How do you grip a greasy patch and a positively charged loop with one antibody? That was the problem posed by this site on ThiS, a bacterial thiamine biosynthesis protein. Its strands offered leucine and valine, while a nearby loop presented arginine and lysine.

Here was the target: MSVVLILRKQEFKIEGTITVKEALKRLNLSPESHLVVRNGELLNENDVLRDGDVVKIVPSISGGGR

And here was the starting antibody Fv: VH: EVQLVQSGAEVKKPGSSVKVSCKASGGNFRLALISWVRQAPGQGLEWMGVIMVVLDGANYAQKFQGRVTITADESTSTAYMELSSLRSEDTAVYYCARSDLAAPSVDVLEYWGQGTLVTVSS VL: NFMLTQPHSVSESPGKTVTISCTRSSGSIDLAEVQWYQQRPGSAPTTVIYDDTKRPSGVPDRFSGSIDSSSNSASLTISGLKTEDEADYYCQSDLASEPITVFGGGTKLTVL

The predicted pose of the binder on its target:
Amino acid sequence: MSVVLILRKQEFKIEGTITVKEALKRLNLSPESHLVVRNGELLNENDVLRDGDVVKIVPSISGGGR
Amino acid sequence: EVQLVQSGAEVKKPGSSVKVSCKASGGNFRLALISWVRQAPGQGLEWMGVIMVVLDGANYAQKFQGRVTITADESTSTAYMELSSLRSEDTAVYYCARSDLAAPSVDVLEYWGQGTLVTVSS
Amino acid sequence: NFMLTQPHSVSESPGKTVTISCTRSSGSIDLAEVQWYQQRPGSAPTTVIYDDTKRPSGVPDRFSGSIDSSSNSASLTISGLKTEDEADYYCQSDLASEPITVFGGGTKLTVL
Repeated sequence: MSVVLILRKQEFKIEGTITVKEALKRLNLSPESHLVVRNGELLNENDVLRDGDVVKIVPSISGGGR
Repeated sequence: EVQLVQSGAEVKKPGSSVKVSCKASGGNFRLALISWVRQAPGQGLEWMGVIMVVLDGANYAQKFQGRVTITADESTSTAYMELSSLRSEDTAVYYCARSDLAAPSVDVLEYWGQGTLVTVSS
Repeated sequence: NFMLTQPHSVSESPGKTVTISCTRSSGSIDLAEVQWYQQRPGSAPTTVIYDDTKRPSGVPDRFSGSIDSSSNSASLTISGLKTEDEADYYCQSDLASEPITVFGGGTKLTVL
């Protein structure tokens, strides 16, 4: 059982339990330039991904956050 | 049901700037990505850039870097595109188009505004 | 950056099948999504295919999309051509882990 992360046509599988930030780092993706969406909801970097989660990775621009 | 309504046509002189608005209704504007795409007469579609509303972060096509500014105002659910140092070759219809962070594909320009004709002439 | 190359024009008779190609100049098309848009004169584009092969609700199943990995290209196929299919068609794709997108040059479809 794994967390499935999808970046356009690339599919990554990693084991949960893991934070969004750490998952992105493990995939060599910058947490500062990628967002993660689960079930239509934007996650923050400290949210936890668990086995069975399917999430979408979205490339982003470093903006002034709000 | 998302709708995008753009500001009206504009006639501009070379060297000036234009700012086109795109008012969104429906959906959650904070999750929107608003792209700007232009089309010169008889020509194809040309992507200019995008703003990701939640981050207030814009990214631009290299051709327009330095001349285009894309912004969004969450309080009015409106995005803006400003193009400076206008030239005659900037005469085009300018479209806003929306994709959504919650959608299965964020790269799909699913909803389009009606287009805004900007004419640059002396 | 990369380019998407489409034929400038294609034509075919009603009831027949046409295929419009979209060739990617660099980077693997297998790692990107391809969307197809239809644009009739005086109108904004509308989506006919997204994510390579998927049809939005309301798009007839005679529209189909495909990927050819060996030629690094995508194709839009329209079977059972109707005169209302006469329009410009654009492919669109993305660049890996970056928030940018590119349109193909467009293809004018004439139904004779």

Numbering ran sequentially along each chain. Every structure and binding effect was computed rather than measured.

At the outset, the heavy chain covered the target's Leu35, Leu42 and Val58, the light chain faced its Arg8 and Lys9, and both met its Ser60 and Ile61. Each candidate was made from the running best and compared with it.

The first candidate paired heavy-chain Leu55Tyr with light-chain Asp30Ile. The leucine had rested on target Leu35; the aspartate had grazed target Lys9. The predicted effect was weaker binding, so neither swap was kept. The tyrosine touched target Leu35 and Ser60, while the isoleucine stayed peripheral. Perhaps the ring was too bulky, but either swap could have been responsible.

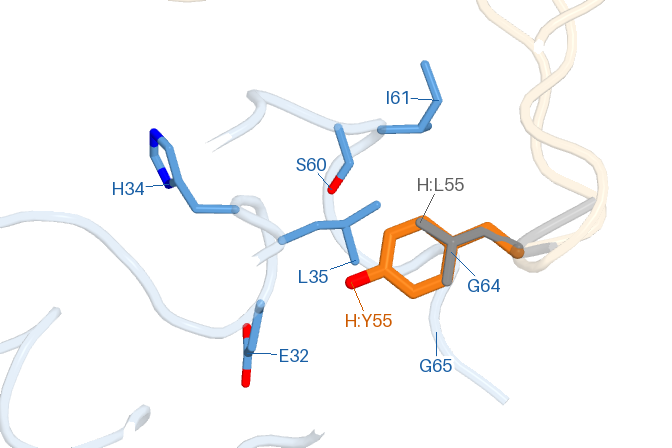
Heavy-chain Leu55Tyr near target Leu35 and Ser60, with the old side chain gray, the new one orange and target residues blue. In every panel, a dashed line is a polar contact in that particular model; a bond that most other predictions lack is treated as absent in the text.

Next came light-chain Leu95Ala, at a CDR-L3 leucine that only brushed target Arg8. Taken alone, this variant was predicted to bind about as tightly as the running best, and was set aside. The alanine hydrogen-bonded to that arginine through its backbone, suggesting that a large side chain mattered little here.

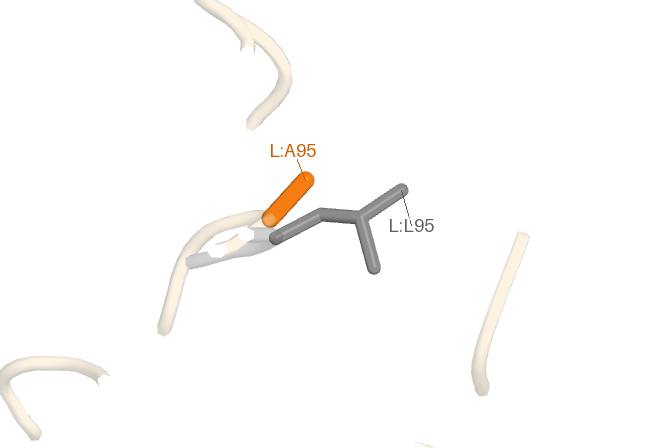
Light-chain Leu95Ala, with no target residue close enough to be drawn.

Heavy-chain Val106Ala came with light-chain Ser97Asp. The valine had leaned on target Lys56 and Val58; the serine had skimmed target Leu7, Arg8 and their surroundings. The swaps were neutral for predicted affinity and were dropped. The alanine kept only target Val58, and the aspartate formed no salt bridge, which may explain why its charge brought no evident benefit.

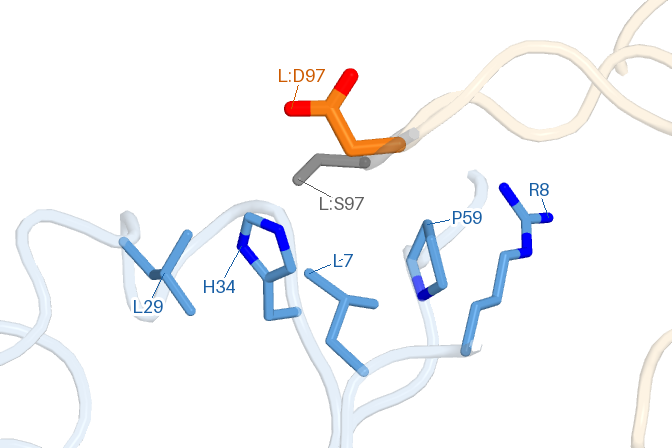
Light-chain Ser97Asp near target Leu7, Arg8 and Pro59.

Now consider heavy-chain Val54Leu and Asp56Asn, in CDR-H2. The valine had touched target Leu42, while the aspartate had no lasting partner. With these swaps, engagement was expected to be preserved, and the starting design stayed. The leucine covered the same residue and the asparagine remained unengaged, so both were apparently conservative changes.

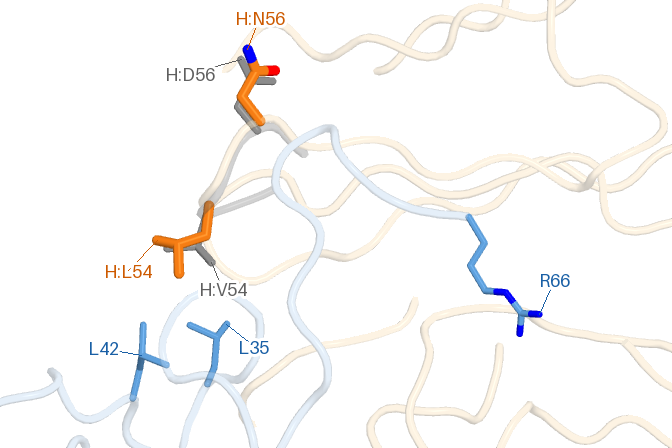
Heavy-chain Val54Leu and Asp56Asn with target Leu35, Leu42 and Arg66.

In the same loop, heavy-chain Gly57Thr replaced a glycine that scarcely reached target Ile61. The predicted effect was stronger binding, and this became the running best. Threonine settled against that isoleucine. Heavy-chain Asn59 gained hydrogen bonds to the backbone of target Ser60 and Ser62, and light-chain Glu98 bonded to the latter serine. A small branched side chain plausibly filled a gap and steadied its neighbours.

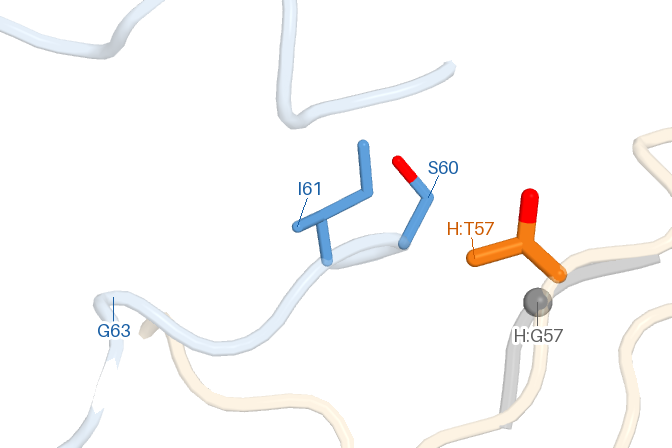
Heavy-chain Gly57Thr beside target Ser60, Ile61 and Gly63.

Heavy-chain Asn59Thr and Ser105Asp followed. The asparagine had made those backbone bonds while touching target Ile61; the serine had hardly met target Lys56. This variant was expected to bind less tightly than the running best, and was discarded. Threonine retained the packing but lost the hydrogen bonds, and the aspartate did not pair with the lysine. Losing the amide's reach was a plausible cause, though it was not tested alone.

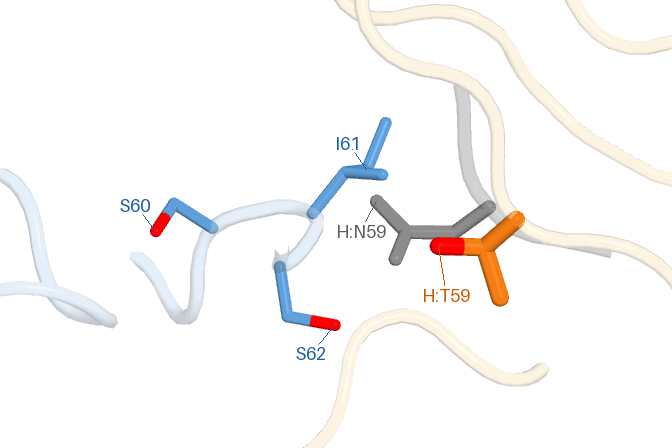
Heavy-chain Asn59Thr beside target Ser60, Ile61 and Ser62.

At the charged loop came light-chain Glu33Tyr and Asp94Thr. The glutamate had lain against target Arg8 and Lys9, and the aspartate had formed a salt bridge with that arginine. Together the swaps were neutral for modelled affinity, and neither was retained. Tyrosine covered the same residues, and threonine hydrogen-bonded to the arginine. New light-chain backbone bonds to target Lys9 may have offset the hydrogen bonds that heavy-chain Asn59 lost.

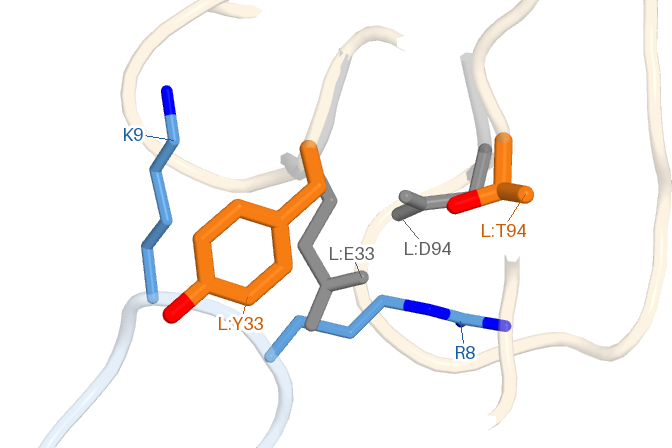
Light-chain Glu33Tyr and Asp94Thr with target Arg8 and Lys9.

Light-chain Ser97Tyr and Pro99Ile changed the peripheral serine and a proline nestled along target Pro59 through Ser62. With both in place, engagement was predicted to be preserved, so the running best stood. Tyrosine reached target Leu7 and hydrogen-bonded to target Gln10, while isoleucine held only target Pro59 and Ile61. Gains and losses may have cancelled.

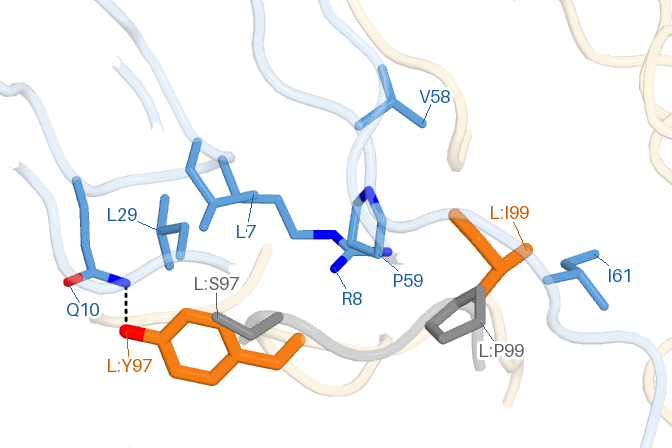
Light-chain Ser97Tyr and Pro99Ile among target Leu7, Gln10, Pro59 and Ile61.

In CDR-H3, heavy-chain Leu101Val shortened a residue that had pressed on target Leu35 and Val58, its backbone bonded to target Lys56. The swap reduced predicted affinity and was rejected. Valine only grazed the hydrophobic patch, and the backbone bond disappeared. Leucine's extra carbon apparently supplied the reach that this surface required.

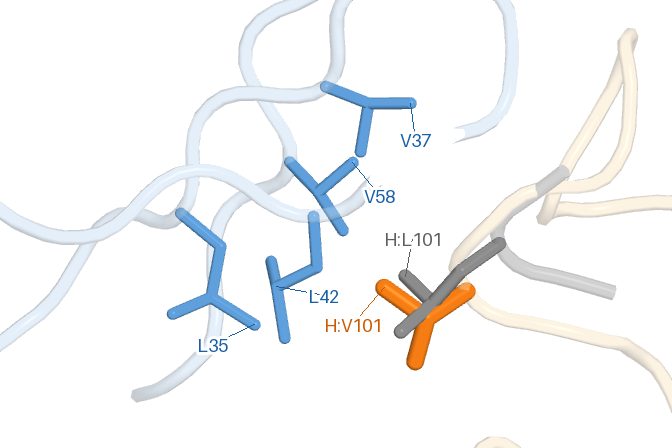
Heavy-chain Leu101Val facing target Leu35, Val37, Leu42 and Val58.

Heavy-chain Met52Ile was then paired with light-chain Glu33Trp. The methionine had spanned target Leu35 and Ser60; the glutamate still lay against target Arg8 and Lys9. The computed effect was stronger binding, and both swaps entered the running best. Isoleucine kept only the serine contact. Tryptophan covered both basic residues and hydrogen-bonded to the arginine's backbone, while the CDR-L1 backbone gained bonds to the lysine. These gains may have outweighed the salt bridges lost by light-chain Asp51 and Asp94.

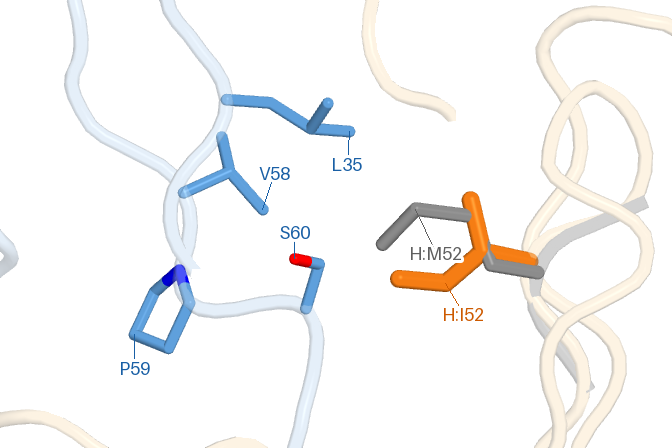
Heavy-chain Met52Ile near target Leu35, Val58, Pro59 and Ser60.

Light-chain Trp33Glu removed that ring from target Arg8 and Lys9, leaving heavy-chain Ile52 in place. Taken alone, this variant was predicted to bind less tightly than the running best, so tryptophan stayed. The salt bridges returned, but the bond from this position to the arginine's backbone vanished. This isolated a contribution from tryptophan, probably through its broad face and its ring NH, a hydrogen-bond donor that glutamate lacks.

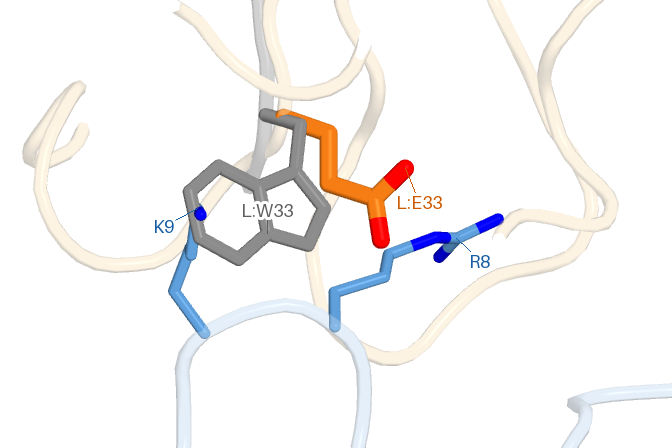
Light-chain Trp33Glu beside target Arg8 and Lys9.

Another candidate combined light-chain Trp33Asp and Ala96Met. The tryptophan had covered the same basic pair; the alanine had brushed target Leu7, Arg8 and Gln10. With these swaps, engagement was expected to be severely impaired, and both were dropped. Aspartate formed a salt bridge with target Lys9, and methionine's backbone bonded to target Arg8. Charge pairing seemingly could not replace the indole, although methionine may have shared the blame.

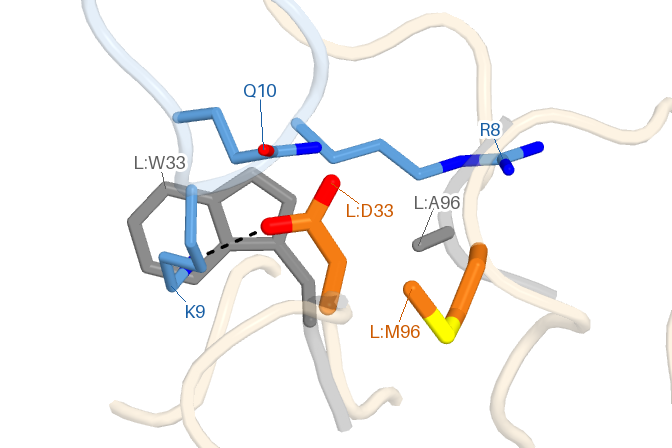
Light-chain Trp33Asp and Ala96Met with target Arg8, Lys9 and Gln10.

Back on the hydrophobic side came heavy-chain Leu31Met and Leu55Val. The former leucine had scarcely touched target Gly40; the latter had rested on target Leu35. The swaps enhanced predicted affinity, and both were carried forward. Methionine reached target Leu42, while valine maintained the existing contact with less bulk. Wider hydrophobic coverage was a reasonable explanation, but neither swap could take sole credit.

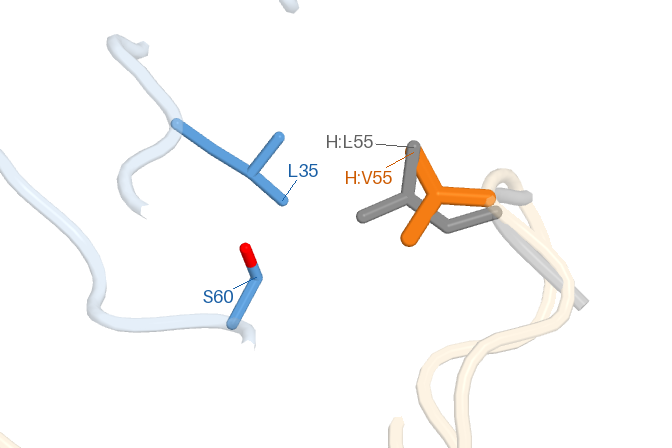
Heavy-chain Leu55Val near target Leu35 and Ser60.

Light-chain Asp94Thr then appeared by itself, at an aspartate that now lay against target Arg8 without a salt bridge. Binding was predicted to get neither stronger nor weaker, so aspartate remained. Threonine kept the contact and added a hydrogen bond, suggesting that negative charge was dispensable here.

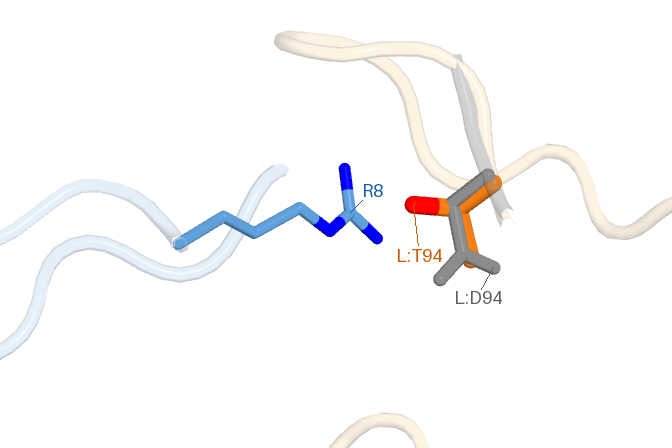
Light-chain Asp94Thr beside target Arg8.

Heavy-chain Ala102Asp was combined with light-chain Pro99Phe. The alanine had sat against target Gly40, and the proline along target Pro59 through Ser62. This variant was predicted to bind far less tightly than the running best, and was discarded. Aspartate still touched the glycine, but phenylalanine made only glancing contacts, and heavy-chain Asn59 and light-chain Trp33 each lost hydrogen bonding to the target's backbone. The large ring may have disturbed the fit, or burying a charge may have been costly.

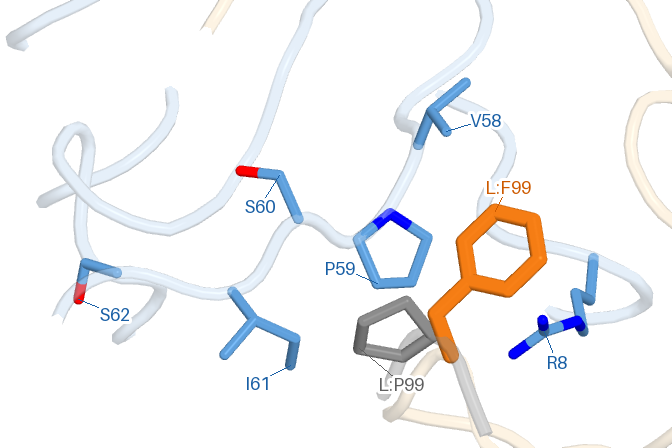
Light-chain Pro99Phe near target Arg8 and Val58 through Ser62.

The best design overall therefore carried heavy-chain Leu31Met, Met52Ile, Leu55Val and Gly57Thr, together with light-chain Glu33Trp. It was predicted to bind far better than the start, with a confidently modelled interface.

Its sequence was: VH: EVQLVQSGAEVKKPGSSVKVSCKASGGNFRMALISWVRQAPGQGLEWMGVIIVVVDTANYAQKFQGRVTITADESTSTAYMELSSLRSEDTAVYYCARSDLAAPSVDVLEYWGQGTLVTVSS VL: NFMLTQPHSVSESPGKTVTISCTRSSGSIDLAWVQWYQQRPGSAPTTVIYDDTKRPSGVPDRFSGSIDSSSNSASLTISGLKTEDEADYYCQSDLASEPITVFGGGTKLTVL

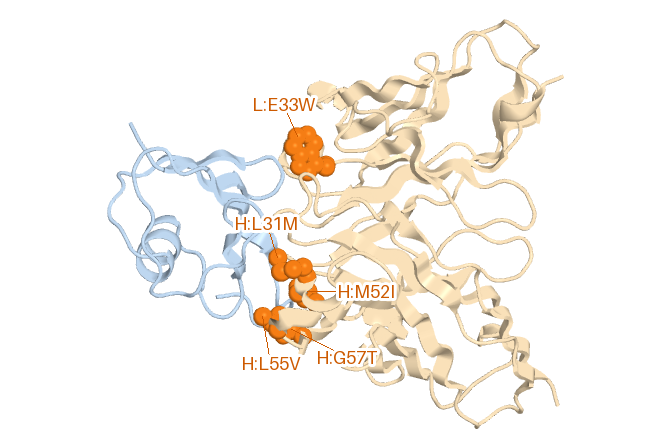
The whole final complex, with the target pale blue, the binder pale orange and side chains differing from the start as orange spheres.

So what did this target want? At its Arg8 and Lys9, the predictions favored tryptophan at light-chain position 33, combining packing with a hydrogen bond to the backbone. Tyrosine, tried alongside another swap, brought no such gain. Heavy-chain Asp107 and light-chain Asp52 supplied salt bridges around the ring.

Over the target's Leu35, Leu42 and Val58, the predictions favored nonpolar side chains of suitable length: heavy-chain Leu101 most clearly, and heavy-chain Met31 with Val55 as a pair. Along its Ser60 through Ser62, they favored a small branched residue, heavy-chain Thr57, supported by the amide of heavy-chain Asn59 and the compact light-chain Pro99.

The predictions argued against shortening heavy-chain Leu101 or trading light-chain Trp33 for an acid. More tentatively, since these swaps came in pairs, they discouraged aromatic rings at heavy-chain 55 and light-chain 99, an acid at heavy-chain 102, and losing the amide at heavy-chain 59. Even beside a basic loop, they favored close fit and backbone hydrogen bonds over added negative charge.